Changing a minibinder against a bacterial UPF0149 family protein

A histidine sits on one helix of the target, a bacterial UPF0149 family protein, amid acidic and hydrophobic side chains and near an aspartate-bearing loop. The binder is a helical minibinder of 63 residues. All structures here are computed, and every effect comes from comparing modelled interfaces, with nothing measured.

Target sequence: MIEYKITKSLLAIMLNFESVQNALENLGATVDTSELHGTLCGLLIGNSTMAVWLEHTLEITPEQGDVLAGESLQVLNQLFEQSREQLSIDDMSMELLLPDDSEILSRRLYNLAIWCQGFLYGLAVNGKSNNEPQDEQSRECLSDLLEISKLDAKVAVSEEAEQQFFEIAEHVRMSVLLLNETLNPVMPVPPIQ

Starting binder: MSERKRLLMLMYNFPRRWRKVNPDEREELGEKVLELVREEVEDPKLIEAMERFIFYFLKRRKR

Modelled complex:
Amino acid sequence: MIEYKITKSLLAIMLNFESVQNALENLGATVDTSELHGTLCGLLIGNSTMAVWLEHTLEITPEQGDVLAGESLQVLNQLFEQSREQLSIDDMSMELLLPDDSEILSRRLYNLAIWCQGFLYGLAVNGKSNNEPQDEQSRECLSDLLEISKLDAKVAVSEEAEQQFFEIAEHVRMSVLLLNETLNPVMPVPPIQ
Amino acid sequence: MSERKRLLMLMYNFPRRWRKVNPDEREELGEKVLELVREEVEDPKLIEAMERFIFYFLKRRKR
């Protein structure tokens, strides 16, 4: 447990909200950082490529041929590969890319809402023909994500509100993982009898 | 239903169940769920994920 937390913290420092936000700014992108990551996760349920993700989330300007642009695109590539791994790996380690917990609650709530907006957009455009799952659990997940995507970020700060934010963010994480499990089943080949 | 999907459904529904019980009974609920997970789940990575999730709620049993 402690070693896992230390490893996750080190990885978060390398690919935290600020580093991705800086990369987007250096590329001249106007998409919100959390929206970018939400869209990635929705696209990944359809196994979309990085090229598709960048097409849907940012305009690559002709002025982006310098070293800074190359380094910024490398940050986005690292986010793509990390998110793809986290979504498919068995340990349920997928994380939402949100502002740090030291930021004010209204900013974190705003970014959670636009994360969900990005996710629903990415899911809708990921090339899968089935846009509405048939099982009740998946439909509930989508309904909840839609409601969270509409949340008003103007809430009073309190310890109770902070706890509710954590629970809502965990609910989003679980909803996304459940949707991936249903809409993107990857099964090993059974043993030959 | 896959073991992973069953656990995801448990985690998805757990906070609602947690809030329904009296605060004095929440530790017992969390411990029972962890015991069940440890007894019935084969994949140790899934056990660890469930432990992280449930331990968060156990720290908050007197909310």

Each step makes one change to the parent sequence, meaning the best binder so far.

Step 1. M11→V puts a short, branched side chain in the binder's first helix. The starting design has no reliable placement on the target, so the methionine's contacts are unknown. The change is predicted to be deleterious. The variant cannot be placed reliably either, leaving no structural explanation, and M11 stays.

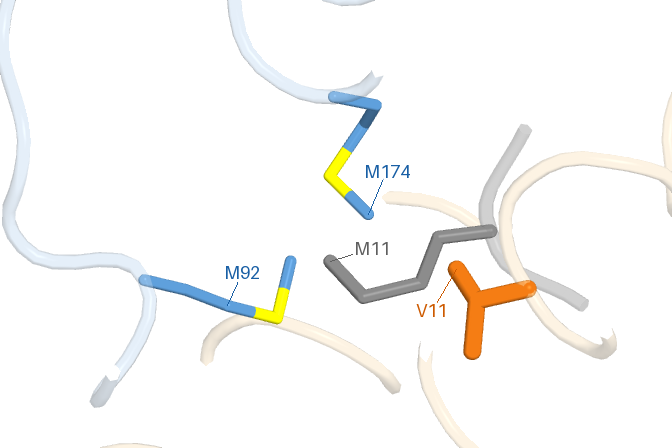
Binder change M11→V near target M92 and M174, with the old side chain in gray, the new one in orange and target residues in blue. Dashes in these pictures mark polar contacts in a single prediction; the discussion ignores those that don't recur across predictions.

Step 2. V41→I adds one carbon to a binder loop residue, again with no dependable starting contacts. This is predicted to improve binding, and the variant becomes the parent sequence. The binder now has a defined position on the target, yet I41 makes no consistent contact with it. The isoleucine may help the binder's own packing, but the contacts do not explain the gain.

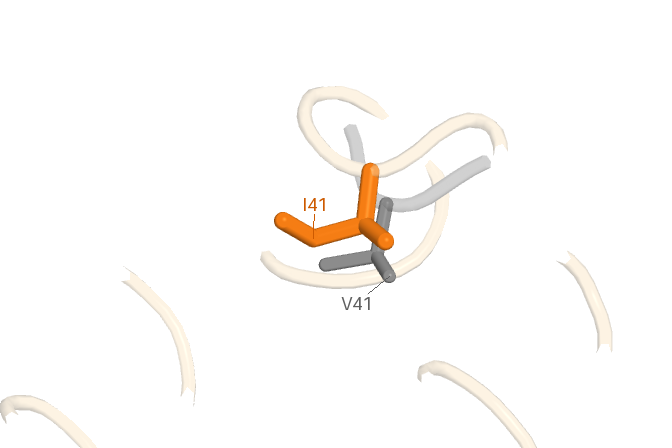
Binder change V41→I, with no target residue near enough to be drawn.

Step 3. Y12→F removes a hydroxyl from the first helix. The tyrosine lies against target Q137, C141, H171, M174, S175 and L178, and hydrogen-bonds to E140 and D144. The change is predicted to be harmful. Phenylalanine keeps most of the packing but makes neither hydrogen bond, which suggests that this pocket needs a polar tip on the ring to satisfy its carboxylates.

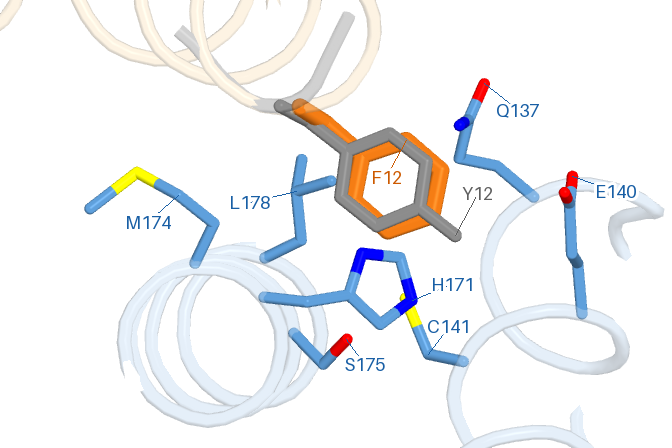
Binder change Y12→F among target Q137, E140, C141, H171, M174, S175 and L178.

Step 4. K5→E reverses the charge of a first-helix lysine that rests on target E181 and hydrogen-bonds to T182. Binding is predicted to be impaired. The variant has no trustworthy docked position, plausibly because the new carboxylate is repelled by E181.

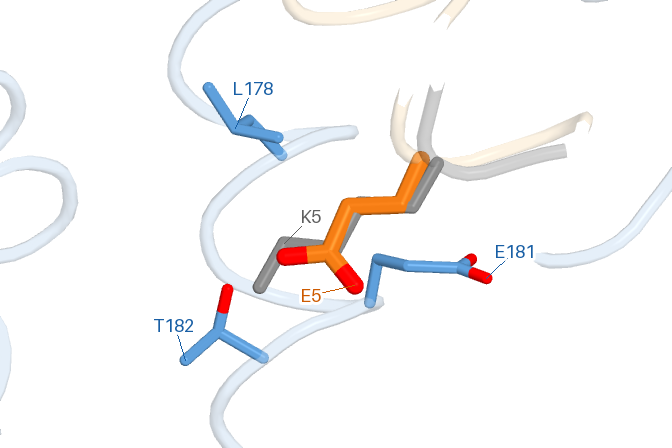
Binder change K5→E beside target L178, E181 and T182.

Step 5. L8→H replaces a first-helix leucine nestled against target M92, L177, L178 and E181. The change is predicted to be strongly deleterious, and the model no longer settles on a binding position. A flat, polar imidazole is probably a poor substitute for leucine on this largely hydrophobic patch.

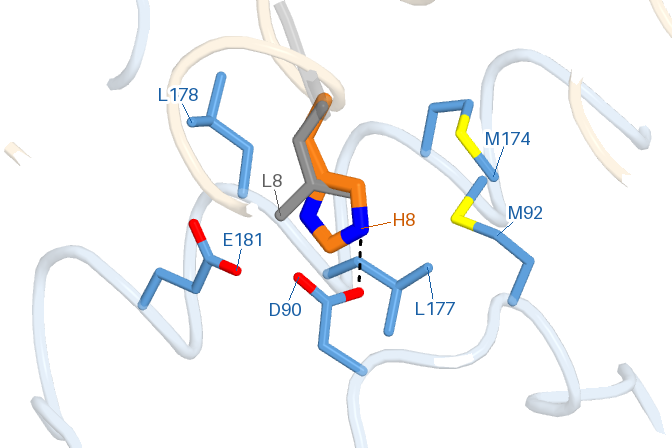
Binder change L8→H facing target M92, L177, L178 and E181.

Step 6. R4→E alters an arginine near the beginning of the first helix. It hydrogen-bonds to the backbone of target L87, S88 and I89, packs against S88 and M92, and forms a salt bridge with E181. The change is predicted to impair binding severely. No reliable complex remains. Glutamate cannot donate hydrogen bonds to backbone carbonyls and would put a negative charge beside E181, both likely costs.

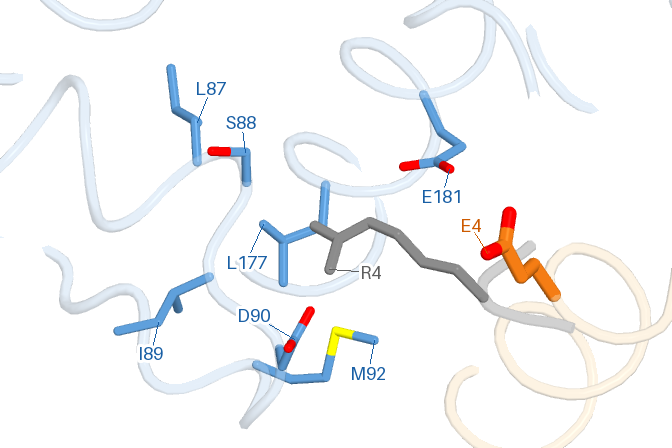
Binder change R4→E, overlaid on the parent's pose, near target L87, S88, I89, M92 and E181.

Step 7. F57→Y adds a hydroxyl to a third-helix ring that leans on target F166. The effect is predicted to be neutral. Tyrosine keeps that contact and reaches target E167, while binder L46, A49 and R52 gain contacts with target D90, M92 and the D91 backbone, respectively. Either ring seems to serve, and the extra contacts bring no clear advantage, so F57 is retained.

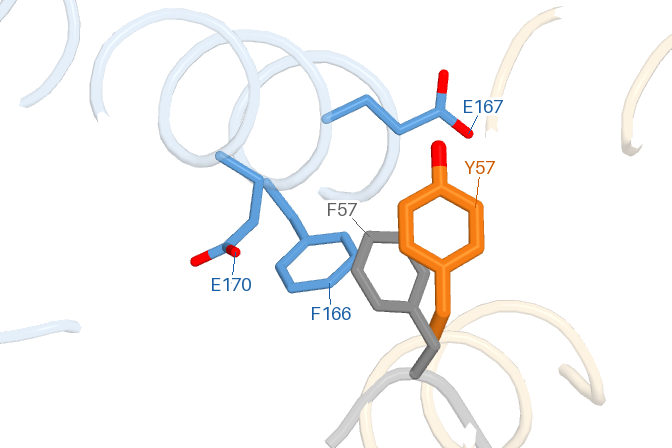
Binder change F57→Y next to target F166, E167 and E170.

Step 8. S2→Y places a large ring in the binder's N-terminal loop, where serine only grazes target E181. This is predicted to be harmful. The tyrosine merely brushes target V189. Binder W18 and R19 gain packing against target E167, while Y12 loses its hydrogen bond to target E140. The ring finds little to bind and may shift the helix, though the cause is uncertain.

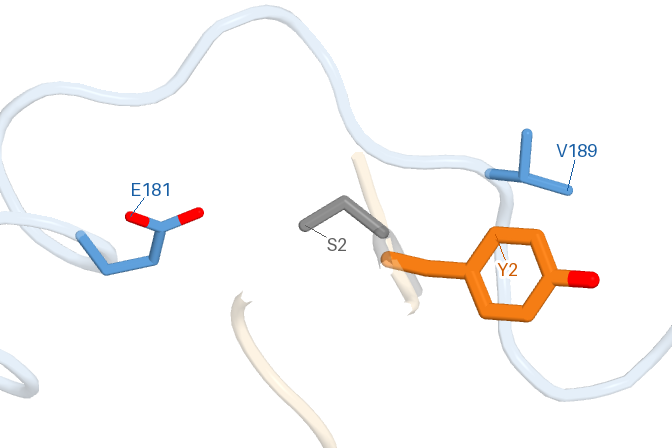
Binder change S2→Y near target E181 and V189.

Step 9. M11→V is now made in the parent sequence carrying I41, where the methionine lies against target M92 and M174. The change is predicted to be very harmful, and the binder loses its defined placement. Valine fares worse in both backgrounds, probably because it is too short to reach these methionines and its branching suits a helix less well.

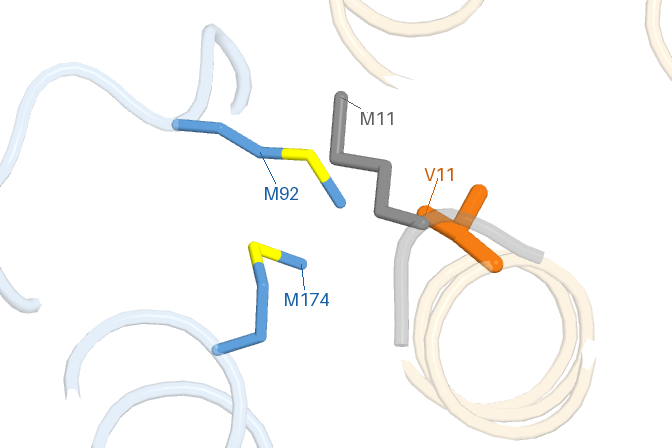
Binder change M11→V in the I41 background, beside target M92 and M174.

Step 10. A49→R swaps a small third-helix residue, which touches target D91, for a long cation. A strongly deleterious effect is predicted. The variant cannot be docked with confidence. Although arginine could in principle pair with the aspartate, there may be too little room against this target loop.

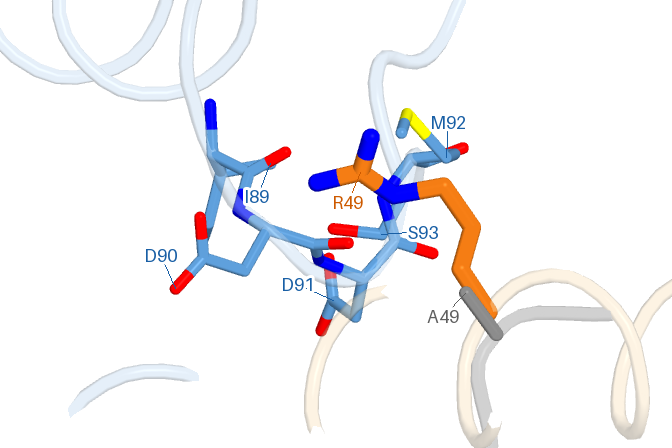
Binder change A49→R, overlaid on the parent's pose, by target D90, D91 and M92.

Step 11. R19→M removes the charge from a first-helix residue that forms a salt bridge with target E167. The change is predicted to impair binding. The position of the binder becomes uncertain. Methionine is long and flexible but cannot pair with a carboxylate, so the lost attraction is a reasonable explanation.

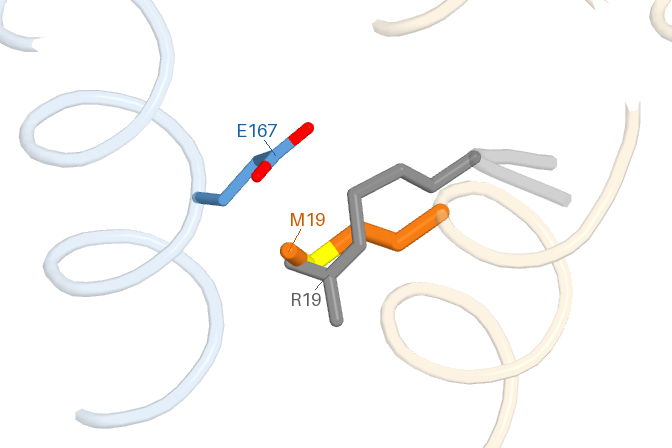
Binder change R19→M opposite target E167.

Step 12. A49→L puts an uncharged, hydrophobic side chain where alanine meets target D91. It is predicted to be highly deleterious, with no dependable complex remaining. Since leucine and arginine both fare badly, bulk is the likelier problem than charge, and A49 stays.

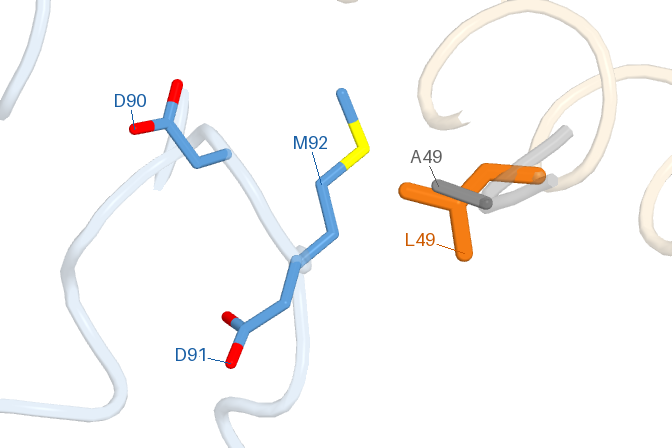
Binder change A49→L against target D90, D91 and M92.

Step 13. R4→H shortens the side chain that links the target's L87–I89 backbone to E181. The prediction is that this is harmful, though less so than glutamate. Histidine packs against target D90, M92 and E181 and hydrogen-bonds to E181, but the backbone bonds and salt bridge are gone. Binder K45 loses target D90, and A49 moves from target D91 to M92. The position appears to need both arginine's reach and its charge.

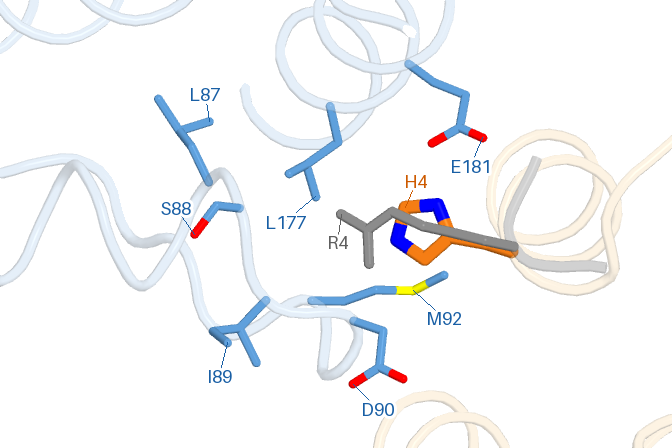
Binder change R4→H near target L87, S88, I89, D90, M92 and E181.

Step 14. R63→L changes the binder's C-terminal residue, which has no lasting contact with the target. This is predicted to be neutral. Leucine also stays clear of the target, presumably leaving the interface indifferent, and the parent sequence keeps R63.

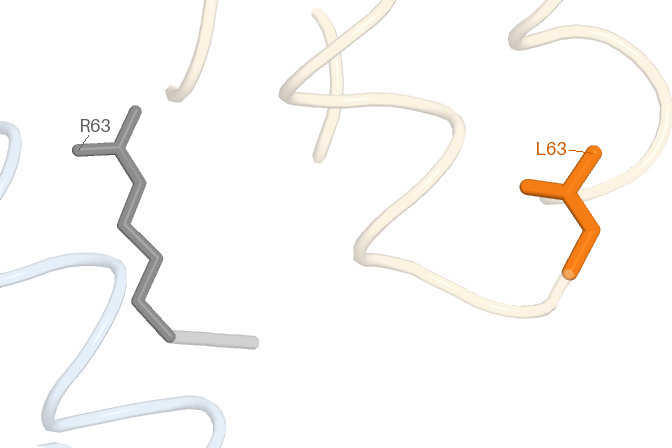
Binder change R63→L, with the old binder overlaid on the new pose and no target residue near enough to be drawn.

Step 15. Y56→M replaces a third-helix ring that only skims target F166. The change is predicted to be harmless but brings no gain. Methionine packs more fully against F166, while binder Y12 loses its hydrogen bond to target E140. The two effects may offset each other, or both may be minor, and Y56 is retained.

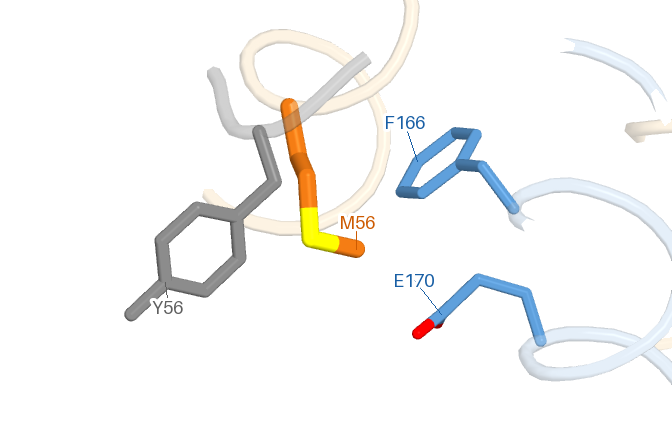
Binder change Y56→M beside target F166 and E170.

Step 16. M9→R introduces a charge in the first helix where methionine covers target L178. A deleterious effect is predicted. Arginine makes only glancing contact with target Q137 and L178. Binder R4 also loses its packing against target M92, and Y12 its bond to target E140. Even on this acidic target, a cation seems to be a poor exchange for hydrophobic contact with a leucine.

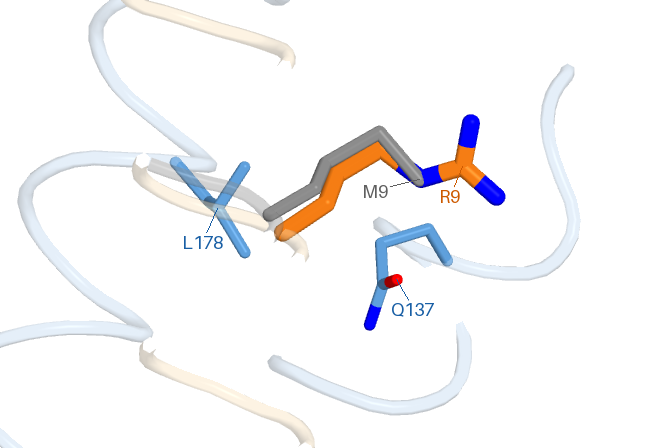
Binder change M9→R near target Q137 and L178.

Step 17. P15→T replaces a proline inside the first helix that has no consistent target contact. The change is predicted to be strongly beneficial and enters the parent sequence. Threonine packs against target H171 and hydrogen-bonds to it. Binder R16 gains packing against target E140 and H171 and a salt bridge with D144. In exchange, binder K5 loses its bond to target T182, Y12 its packing against M174, and R19 its salt bridge with E167. The new hydrogen bond probably helps, and restoring the backbone NH that proline lacks may let the helix sit better. This single variant cannot separate the two.

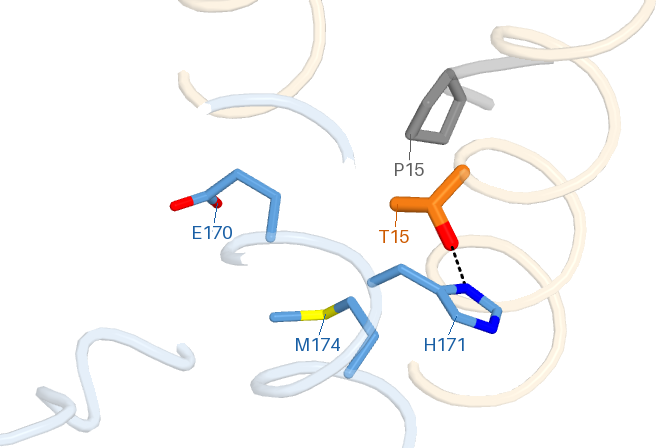
Binder change P15→T by target E170, H171 and M174.

The best design carries V41→I and P15→T. It is predicted to bind far better than the starting design, with a confidently modelled interface.

Final binder: MSERKRLLMLMYNFTRRWRKVNPDEREELGEKVLELVREEIEDPKLIEAMERFIFYFLKRRKR

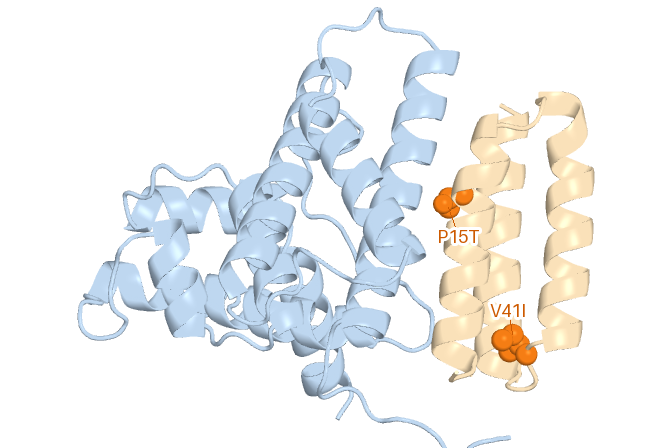
The whole final complex, with the target in pale blue, the binder in pale orange and the side chains that differ from the start as orange spheres.

The predictions favor a binder whose first helix carries most of the interface, matching hydrophobic residues to the target's greasy patch and hydrogen-bond donors or cations to the acids around it. Binder L8, M9 and M11 supply nonpolar side chains for target M92, M174, L177 and L178. Position 4 favors arginine, spanning a stretch of target backbone and E181, with lysine beside it at 5. Position 12 favors tyrosine, whose hydroxyl can reach target E140 and D144. Position 15 favors threonine over proline against target H171, and R16 alongside it pairs with the same two acids. Target E167 meets binder W18, R19 and R26, and arginine is preferred to methionine at 19, although that comparison predates T15.

On the binder's third helix, the predictions favor a small residue at 49 against target D91. The contacts with target F166 are more forgiving, accepting methionine at 56 or tyrosine at 57. Away from the interface, isoleucine is favored at 41 for reasons the contacts leave open. The changes predicted to weaken binding, and so to avoid, are acids near target E181, polar or shortened side chains on the hydrophobic patch, loss of the Y12 hydroxyl, and bulk at binder positions 2 and 49.